The target was the BON domain of DR_0888, an uncharacterized protein from Deinococcus radiodurans.

Target sequence: FGKSTADRVKDAFKANPVLAPLGLEVQESRGTVKVTGEVARQSQIGLINAVAGGINGVKNIDVSGVTVLQ

Starting nanobody, numbered sequentially along the chain: EVQLVESGGGVVQPGGSLRLSCAASGFIKSVIAMYWYRQAAGIERELIARILEGGGTQYVDSVKGRFTISRDNSENTMYLQMNSLRAEDTGLYYCAKSVPISLNFGKIIWGQGTLVTVSS

Here is the predicted structure of the unmutated complex.
């Protein structure tokens, strides 16, 4: 059983020092990756996009489920 | 629709250099990240370099110190400078960009690839 696209995205988040502590949840369907969870700064949403976009099979990234904590 | 076009591939001897370019067919107002991948025959495409909107770069270990990702001030063109090329660097090189299409939604745009052959 090979790793799913969602698992590979989650592994990439864990390998990133900024994203690893955030415990972000990842779902994938038909090339669309949905990320849910909380970040400390708006710039971290850009980083989520950048890291997820580097994974083979990802066509779109949906971050509507990510909230910036104050 | 924006499309990416790579250029600069070719045949080079071990130890040589090439510079790859990635140009968009239209203007992209905002780019989250840009990427270079390579694919050798019979293996899965691998990410080799990434550059963020703010200029931060990341490389896989096998190319660190030899390859440099960059972009011009106009943000239309991304480059991969490849130095000290080895036979193992032979493959098809793709560029890709992550762009926002709405407040909460990003899209990945891929190029078609440019062939690099390092032959001795």

Both the structures and the changes in binding were computed predictions, with nothing measured at the bench.

Given N104→H in CDR3, the model expected essentially unaltered binding. The starting nanobody had no reliable pose to compare with, but H104 made a backbone-to-backbone hydrogen bond with target V63 and lay against target S64. The starting design remained the parent sequence.

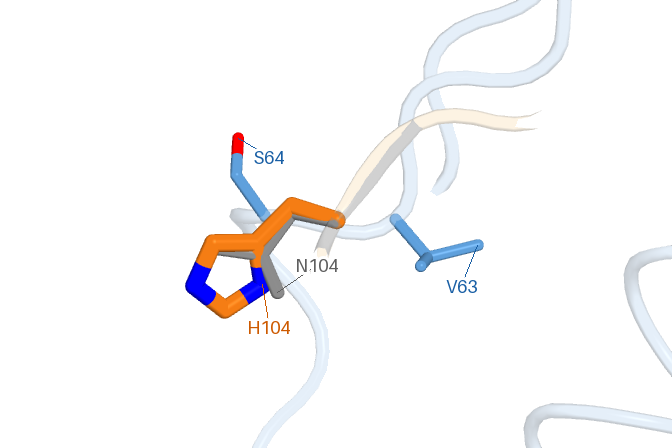
N104→H beside target V63 and S64, with the old side chain gray, the new one orange and target residues blue. Throughout, dashed lines are the polar contacts of just the one model drawn; only those that persist from model to model count as bonds in the text.

Predicted binding with G106→L, also in CDR3, worsened. Leucine adds bulk and restricts a backbone that glycine leaves flexible, but neither version docked convincingly enough to show the cause. The change was dropped.

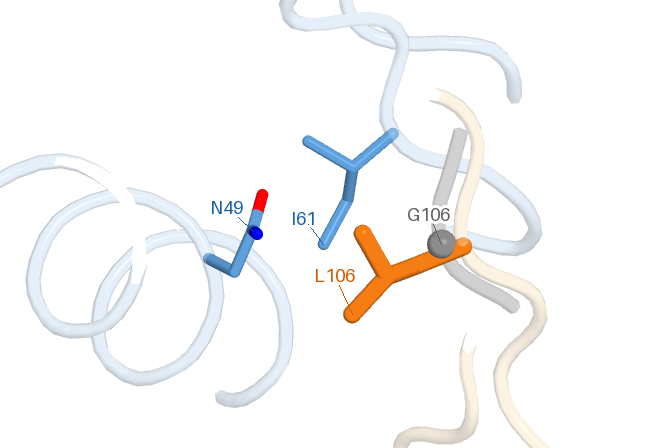
G106→L with target N49 and I61.

Our model estimated that N104→H and G106→L together diminished binding. The pose was again uncertain, and histidine evidently did not compensate for the leucine. Neither was kept.

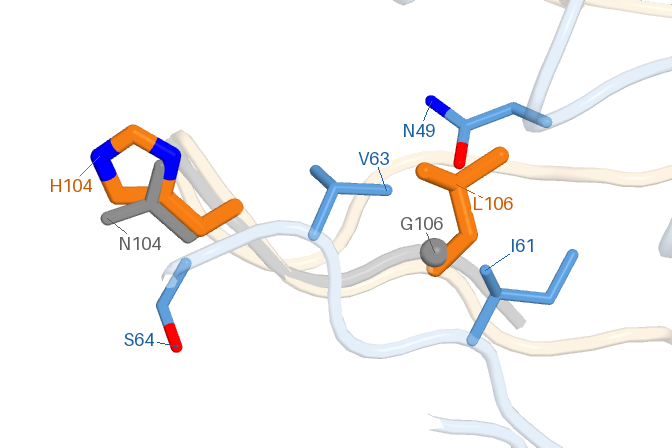
N104→H and G106→L with target N49, I61, V63 and S64.

Given I32→L in CDR1 and N104→I, the model expected weaker binding. One change reshaped a hydrophobic side chain and the other replaced an amide with hydrocarbon. This trial neither separated them nor gave a dependable pose, and both were discarded.

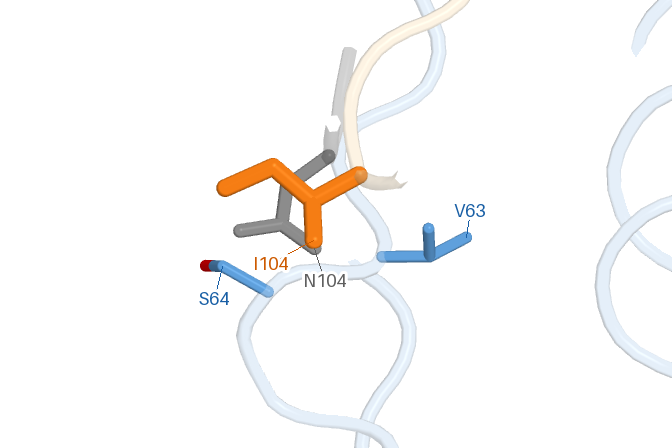
N104→I with target V63 and S64.

Predicted binding with G106→W improved. The nanobody now took a defined pose, with W106 against target I45, N49 and V63 and its backbone hydrogen-bonded to that of target I61. The broad indole ring plausibly helped seat the loop by covering surface that glycine could not. This became the parent sequence.

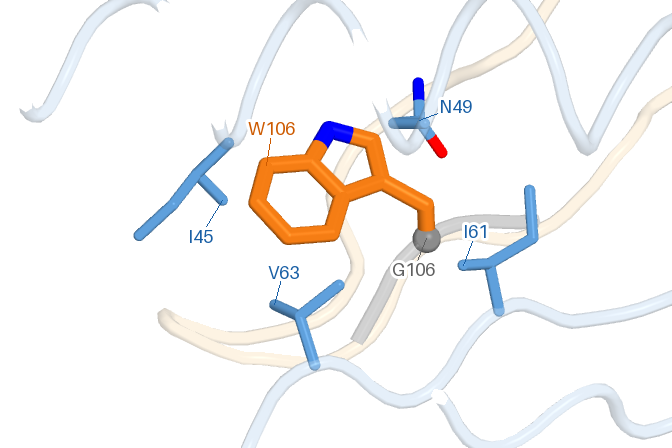
G106→W with target I45, N49, I61 and V63.

Our model estimated that I108→V in CDR3 left binding about the same. Valine, one carbon smaller, preserved the packing against target G53 and K59 and the backbone bond to K59. Elsewhere, binder I32 reached target A50 and binder E44 formed a salt bridge with target R8, while binder L47 left target G54. Isoleucine stayed.

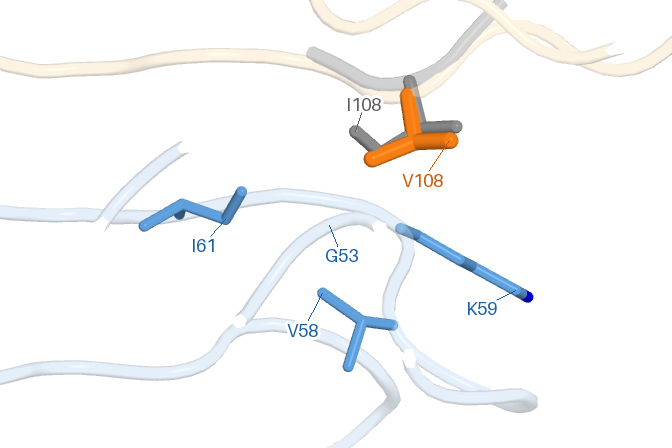
I108→V with target G53, V58, K59 and I61.

Given I32→N with I108→V, the model expected little difference in binding. N32 still touched target G46, and its amide added a hydrogen bond to that residue's backbone, while V108 additionally reached target V58. The new bond may only have repaid the cost of taking the amide out of water. The parent sequence stood.

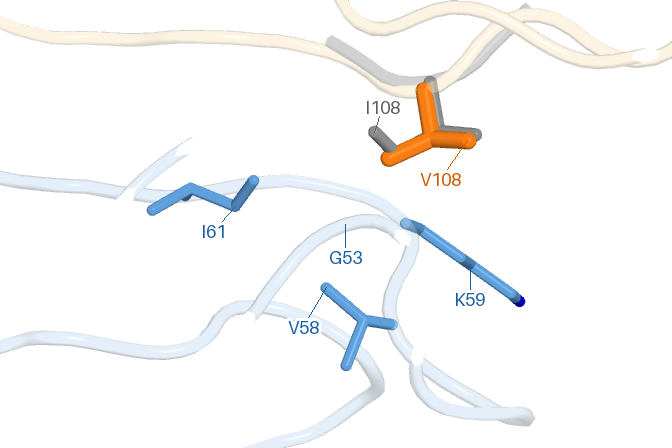
I108→V with target G53, V58, K59 and I61.

Predicted binding with W106→N and K107→L worsened sharply, and the pose became uncertain. The indole had covered target I45, N49 and V63, whereas K107 had only grazed target K59 and N60. Losing the ring is a tempting explanation, but a hydrophobic leucine beside those polar residues could also have contributed. Both were rejected.

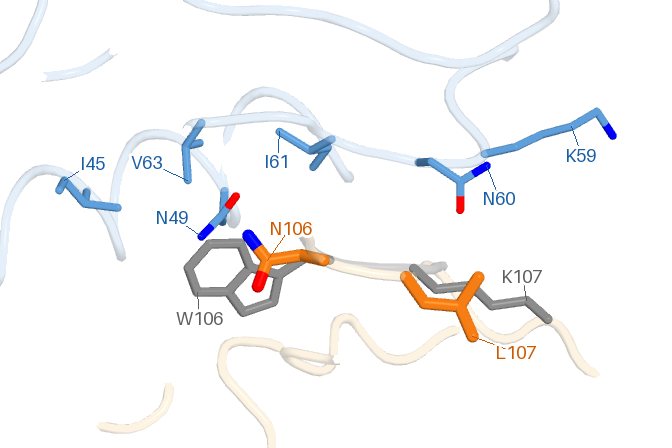
W106→N and K107→L with target I45, N49, K59, N60, I61 and V63.

Our model estimated that S98→L and N104→H, both in CDR3, boosted binding greatly. Position 98 traded serine's hydrogen bond to target N49 for leucine's packing against it. H104 reproduced asparagine's backbone bond to target V63 and its contacts with V63 and S64. Since histidine alone had been neutral earlier, burial of the leucine seems the likelier cause, though this trial did not isolate it. Both entered the parent sequence.

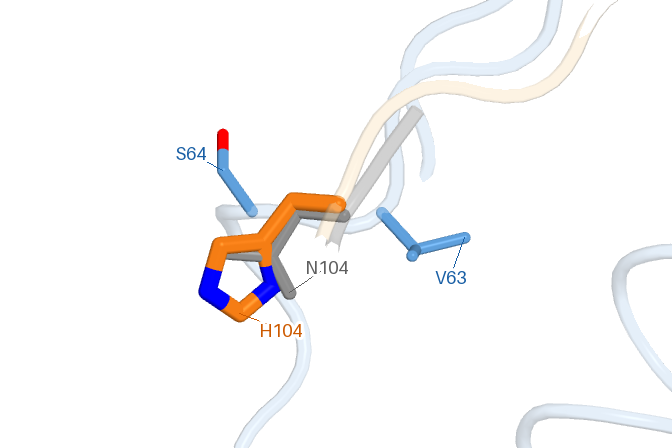
N104→H with target V63 and S64.

Given W106→L, the model expected much weaker binding. Tryptophan had rested on target N49 with its backbone paired to target I61, and with leucine the nanobody could no longer be placed reliably. In this background, a branched aliphatic side chain apparently could not support the loop as the ring had. W106 was retained.

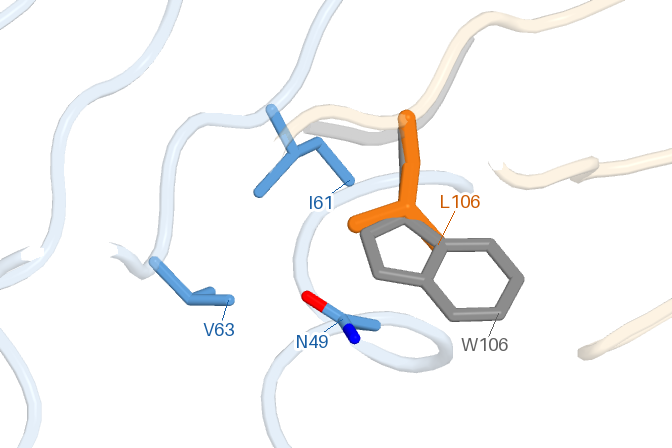
W106→L with target N49, I61 and V63.

Predicted binding with W106→L, K107→R and I108→V held. L106 and V108 preserved their predecessors' contacts, while R107 hydrogen-bonded to target N60, which lysine had only brushed. Framework E44 also gained a salt bridge to target R8 and a hydrogen bond to target N56. These polar contacts may have offset the leucine's cost, but with no net gain the parent sequence stayed as it was.

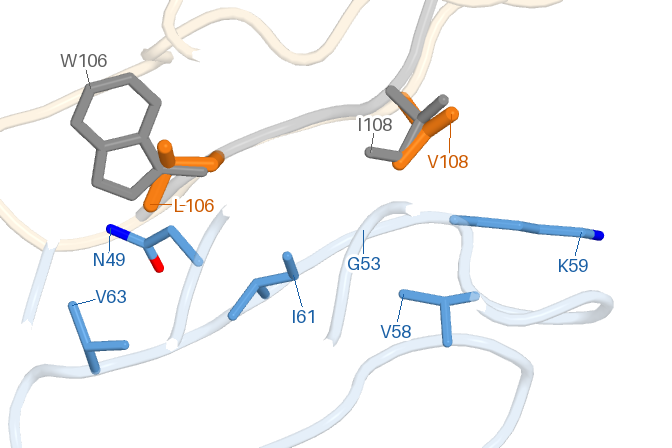
W106→L and I108→V with target N49, G53, K59 and I61.

Our model estimated that L52→T in CDR2 with K107→R strengthened binding. Leucine had skimmed target L47 and A50, and threonine kept only a light touch on A50. R107 again bonded to target N60, suggesting that its long, donor-rich side chain suited that amide, although the threonine's share is unknown. Both were carried forward.

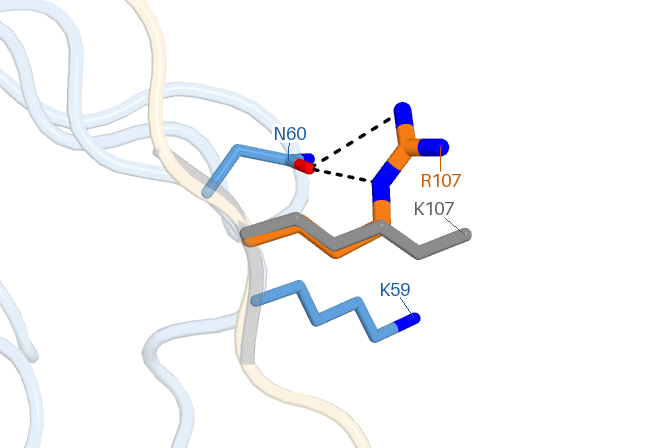
K107→R with target K59 and N60.

Given W106→L and I108→V, the model expected greatly diminished binding. No dependable pose remained, where W106 had engaged target N49 and I61, and I108 target G53 and K59. This sequence differed from the tolerated triple change only in having T52 instead of L52, a dependence the contacts do not explain. R107 alone was evidently no guarantee of rescue, and the pair was dropped.

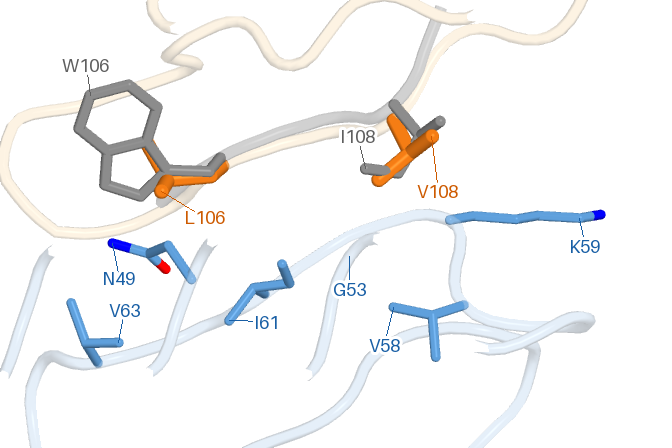
W106→L and I108→V with target N49, G53, K59 and I61.

Predicted binding with I32→H, Y35→D and I108→W fell steeply, and the docking became unreliable. I32 had touched target G46, while Y35, also in CDR1, had bonded to the backbone of target A50 and covered target G53 and G54. I108 had shared that G53 surface. A carboxylate would cover those glycines poorly, and tryptophan might crowd them, but the three effects could not be separated. None was kept.

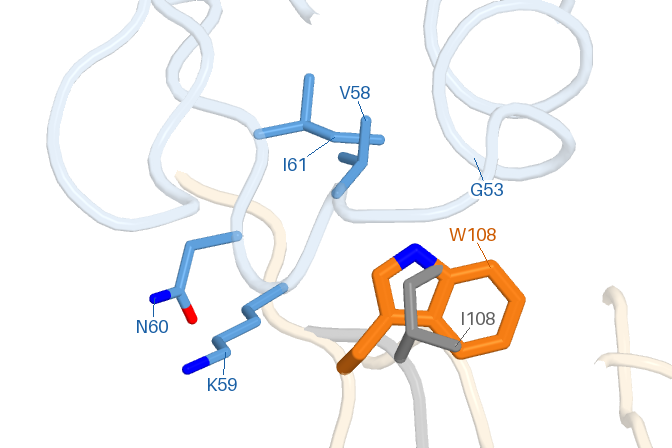
I108→W with target G53, V58, K59, N60 and I61.

Our model estimated that R50→Y in CDR2 and F105→Y in CDR3 weakened binding severely. Binder position 50 moved from target A50 to target L47. Y105 kept phenylalanine's packing against target T32, N60 and D62 and added hydrogen bonds to the first two. However, the pose shifted: binder A33 left target A50, and binder Y35 lost target G53 and moved its hydrogen bond from target A50 to G46. The extra bonds probably did not repay that displacement along the helix, and both changes were rejected.

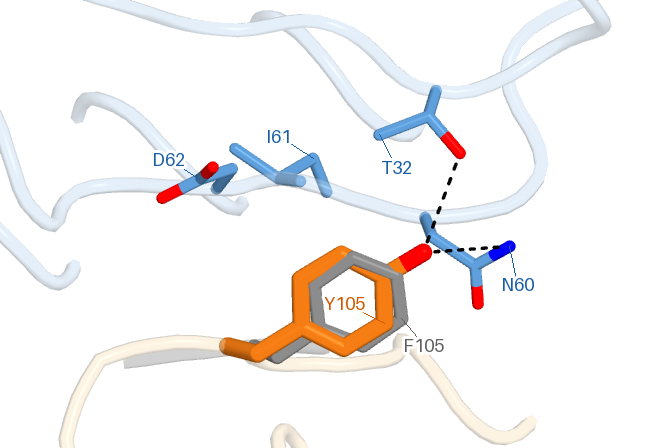
F105→Y with target T32, N60, I61 and D62.

Given T52→M, H104→N and W106→Q, the model expected improved binding. The flexible, hydrophobic methionine settled against target L47 and A50, where threonine had hardly reached. Restoring N104 left the contacts with target V63 and S64 intact. Q106 kept the contact with target N49 and the backbone bond to target I61, and also packed against I61, so a ring was dispensable here. Better packing at 52 and 106 may explain the gain, and all three entered the parent sequence.

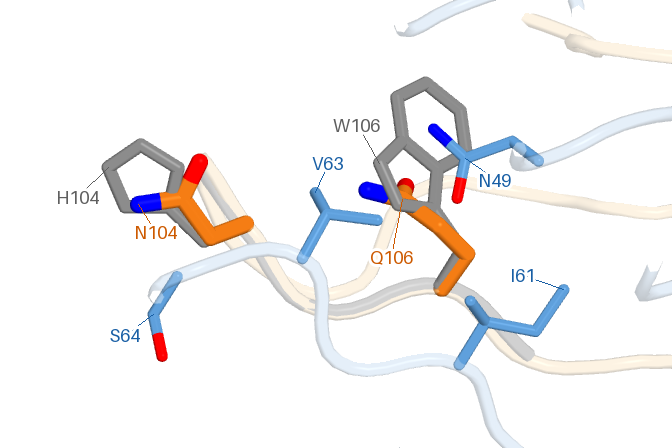
W106→Q and H104→N with target N49, I61, V63 and S64.

Predicted binding with Y35→A and Q106→Y worsened greatly. Alanine lost tyrosine's hold on target A50, G53 and G54, while Y106 kept its backbone bond and packed against target N49 and V63. The pose shifted, with framework Y37 turning to target A50 and framework R45 losing its backbone bond to target N56. Removing the ring at 35 plausibly unseated the nanobody, though Y106 may have contributed. Neither was adopted.

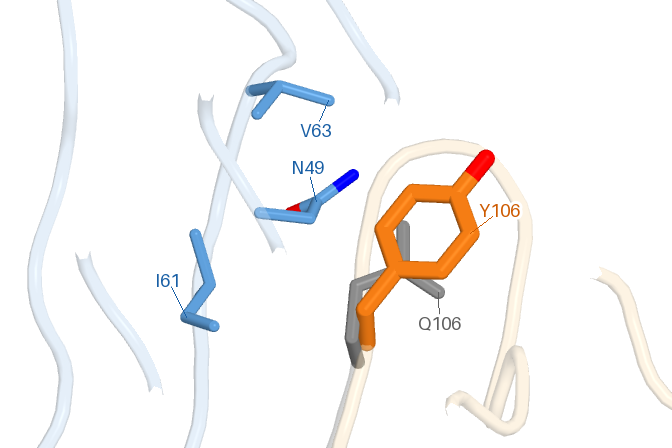
Q106→Y with target N49, I61 and V63.

Our model estimated that Y35→W with L98→S diminished binding sharply. W35 preserved the hydrogen bond to target A50 and still covered target G53 and G54. Serine, however, made no lasting contact where leucine had lain against target N49 and I61, and binder Q106 also lost target N49. That again suggests a role for L98, without excluding a cost from the larger ring. The parent sequence was kept.

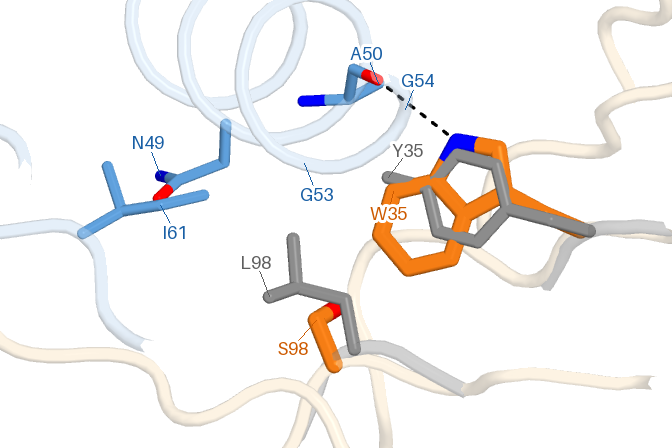
Y35→W and L98→S with target N49, A50, G53, G54 and I61.

Given G56→A in CDR2 and I108→V, the model expected roughly unchanged binding. Binder position 56 made no persistent contact with either side chain. V108 kept the backbone bond to target K59 and moved its packing from target G53 to K59, apparently an even exchange. Neither change was carried forward.

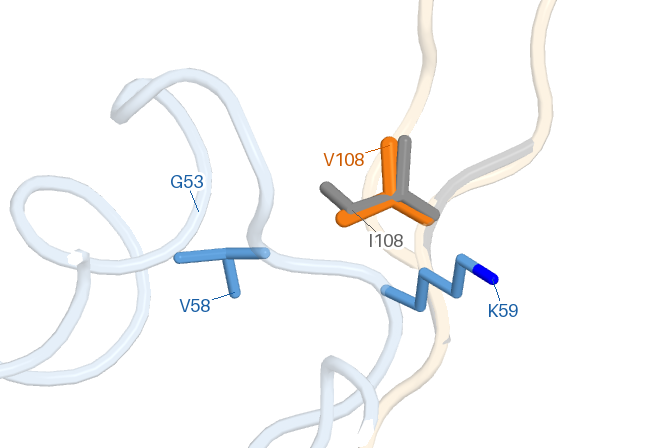
I108→V with target G53, V58 and K59.

The best design overall came from the trial combining T52→M, H104→N and W106→Q. It differed from the start by L52→M, S98→L, G106→Q and K107→R, and was predicted to bind far better, with a confidently modelled interface.

Final sequence: EVQLVESGGGVVQPGGSLRLSCAASGFIKSVIAMYWYRQAAGIERELIARIMEGGGTQYVDSVKGRFTISRDNSENTMYLQMNSLRAEDTGLYYCAKLVPISLNFQRIIWGQGTLVTVSS

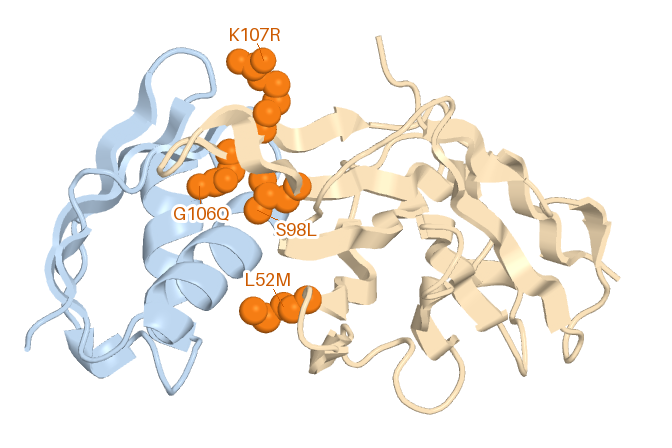
The whole final complex, with the target pale blue, the binder pale orange and side chains that differ from the start as orange spheres.

Against this target, the predictions favored a CDR3 whose backbone at 104, 106 and 108 paired with target V63, I61 and K59, respectively. Asparagine or histidine served at 104, and isoleucine or usually valine at 108. Position 106 did well with tryptophan or glutamine against target N49. Around that pairing, the best design had leucine at 98 against target N49 and I61, phenylalanine at 105 over target T32, N60 and D62, and arginine at 107 bonding to target N60.

On the target helix, the predictions favored binder Y35 covering G53 and G54 and bonding to the backbone of A50, with binder M52 reaching target L47 and A50. Framework Y37 and L47 met target G54, while framework E44 and R45 bonded to target N56. The changes to avoid, mostly judged in combination, were small residues at 35 or 98, leucine or asparagine at 106, great bulk at 108, and the tyrosine pair at 50 and 105, which added hydrogen bonds but shifted the binder along the helix.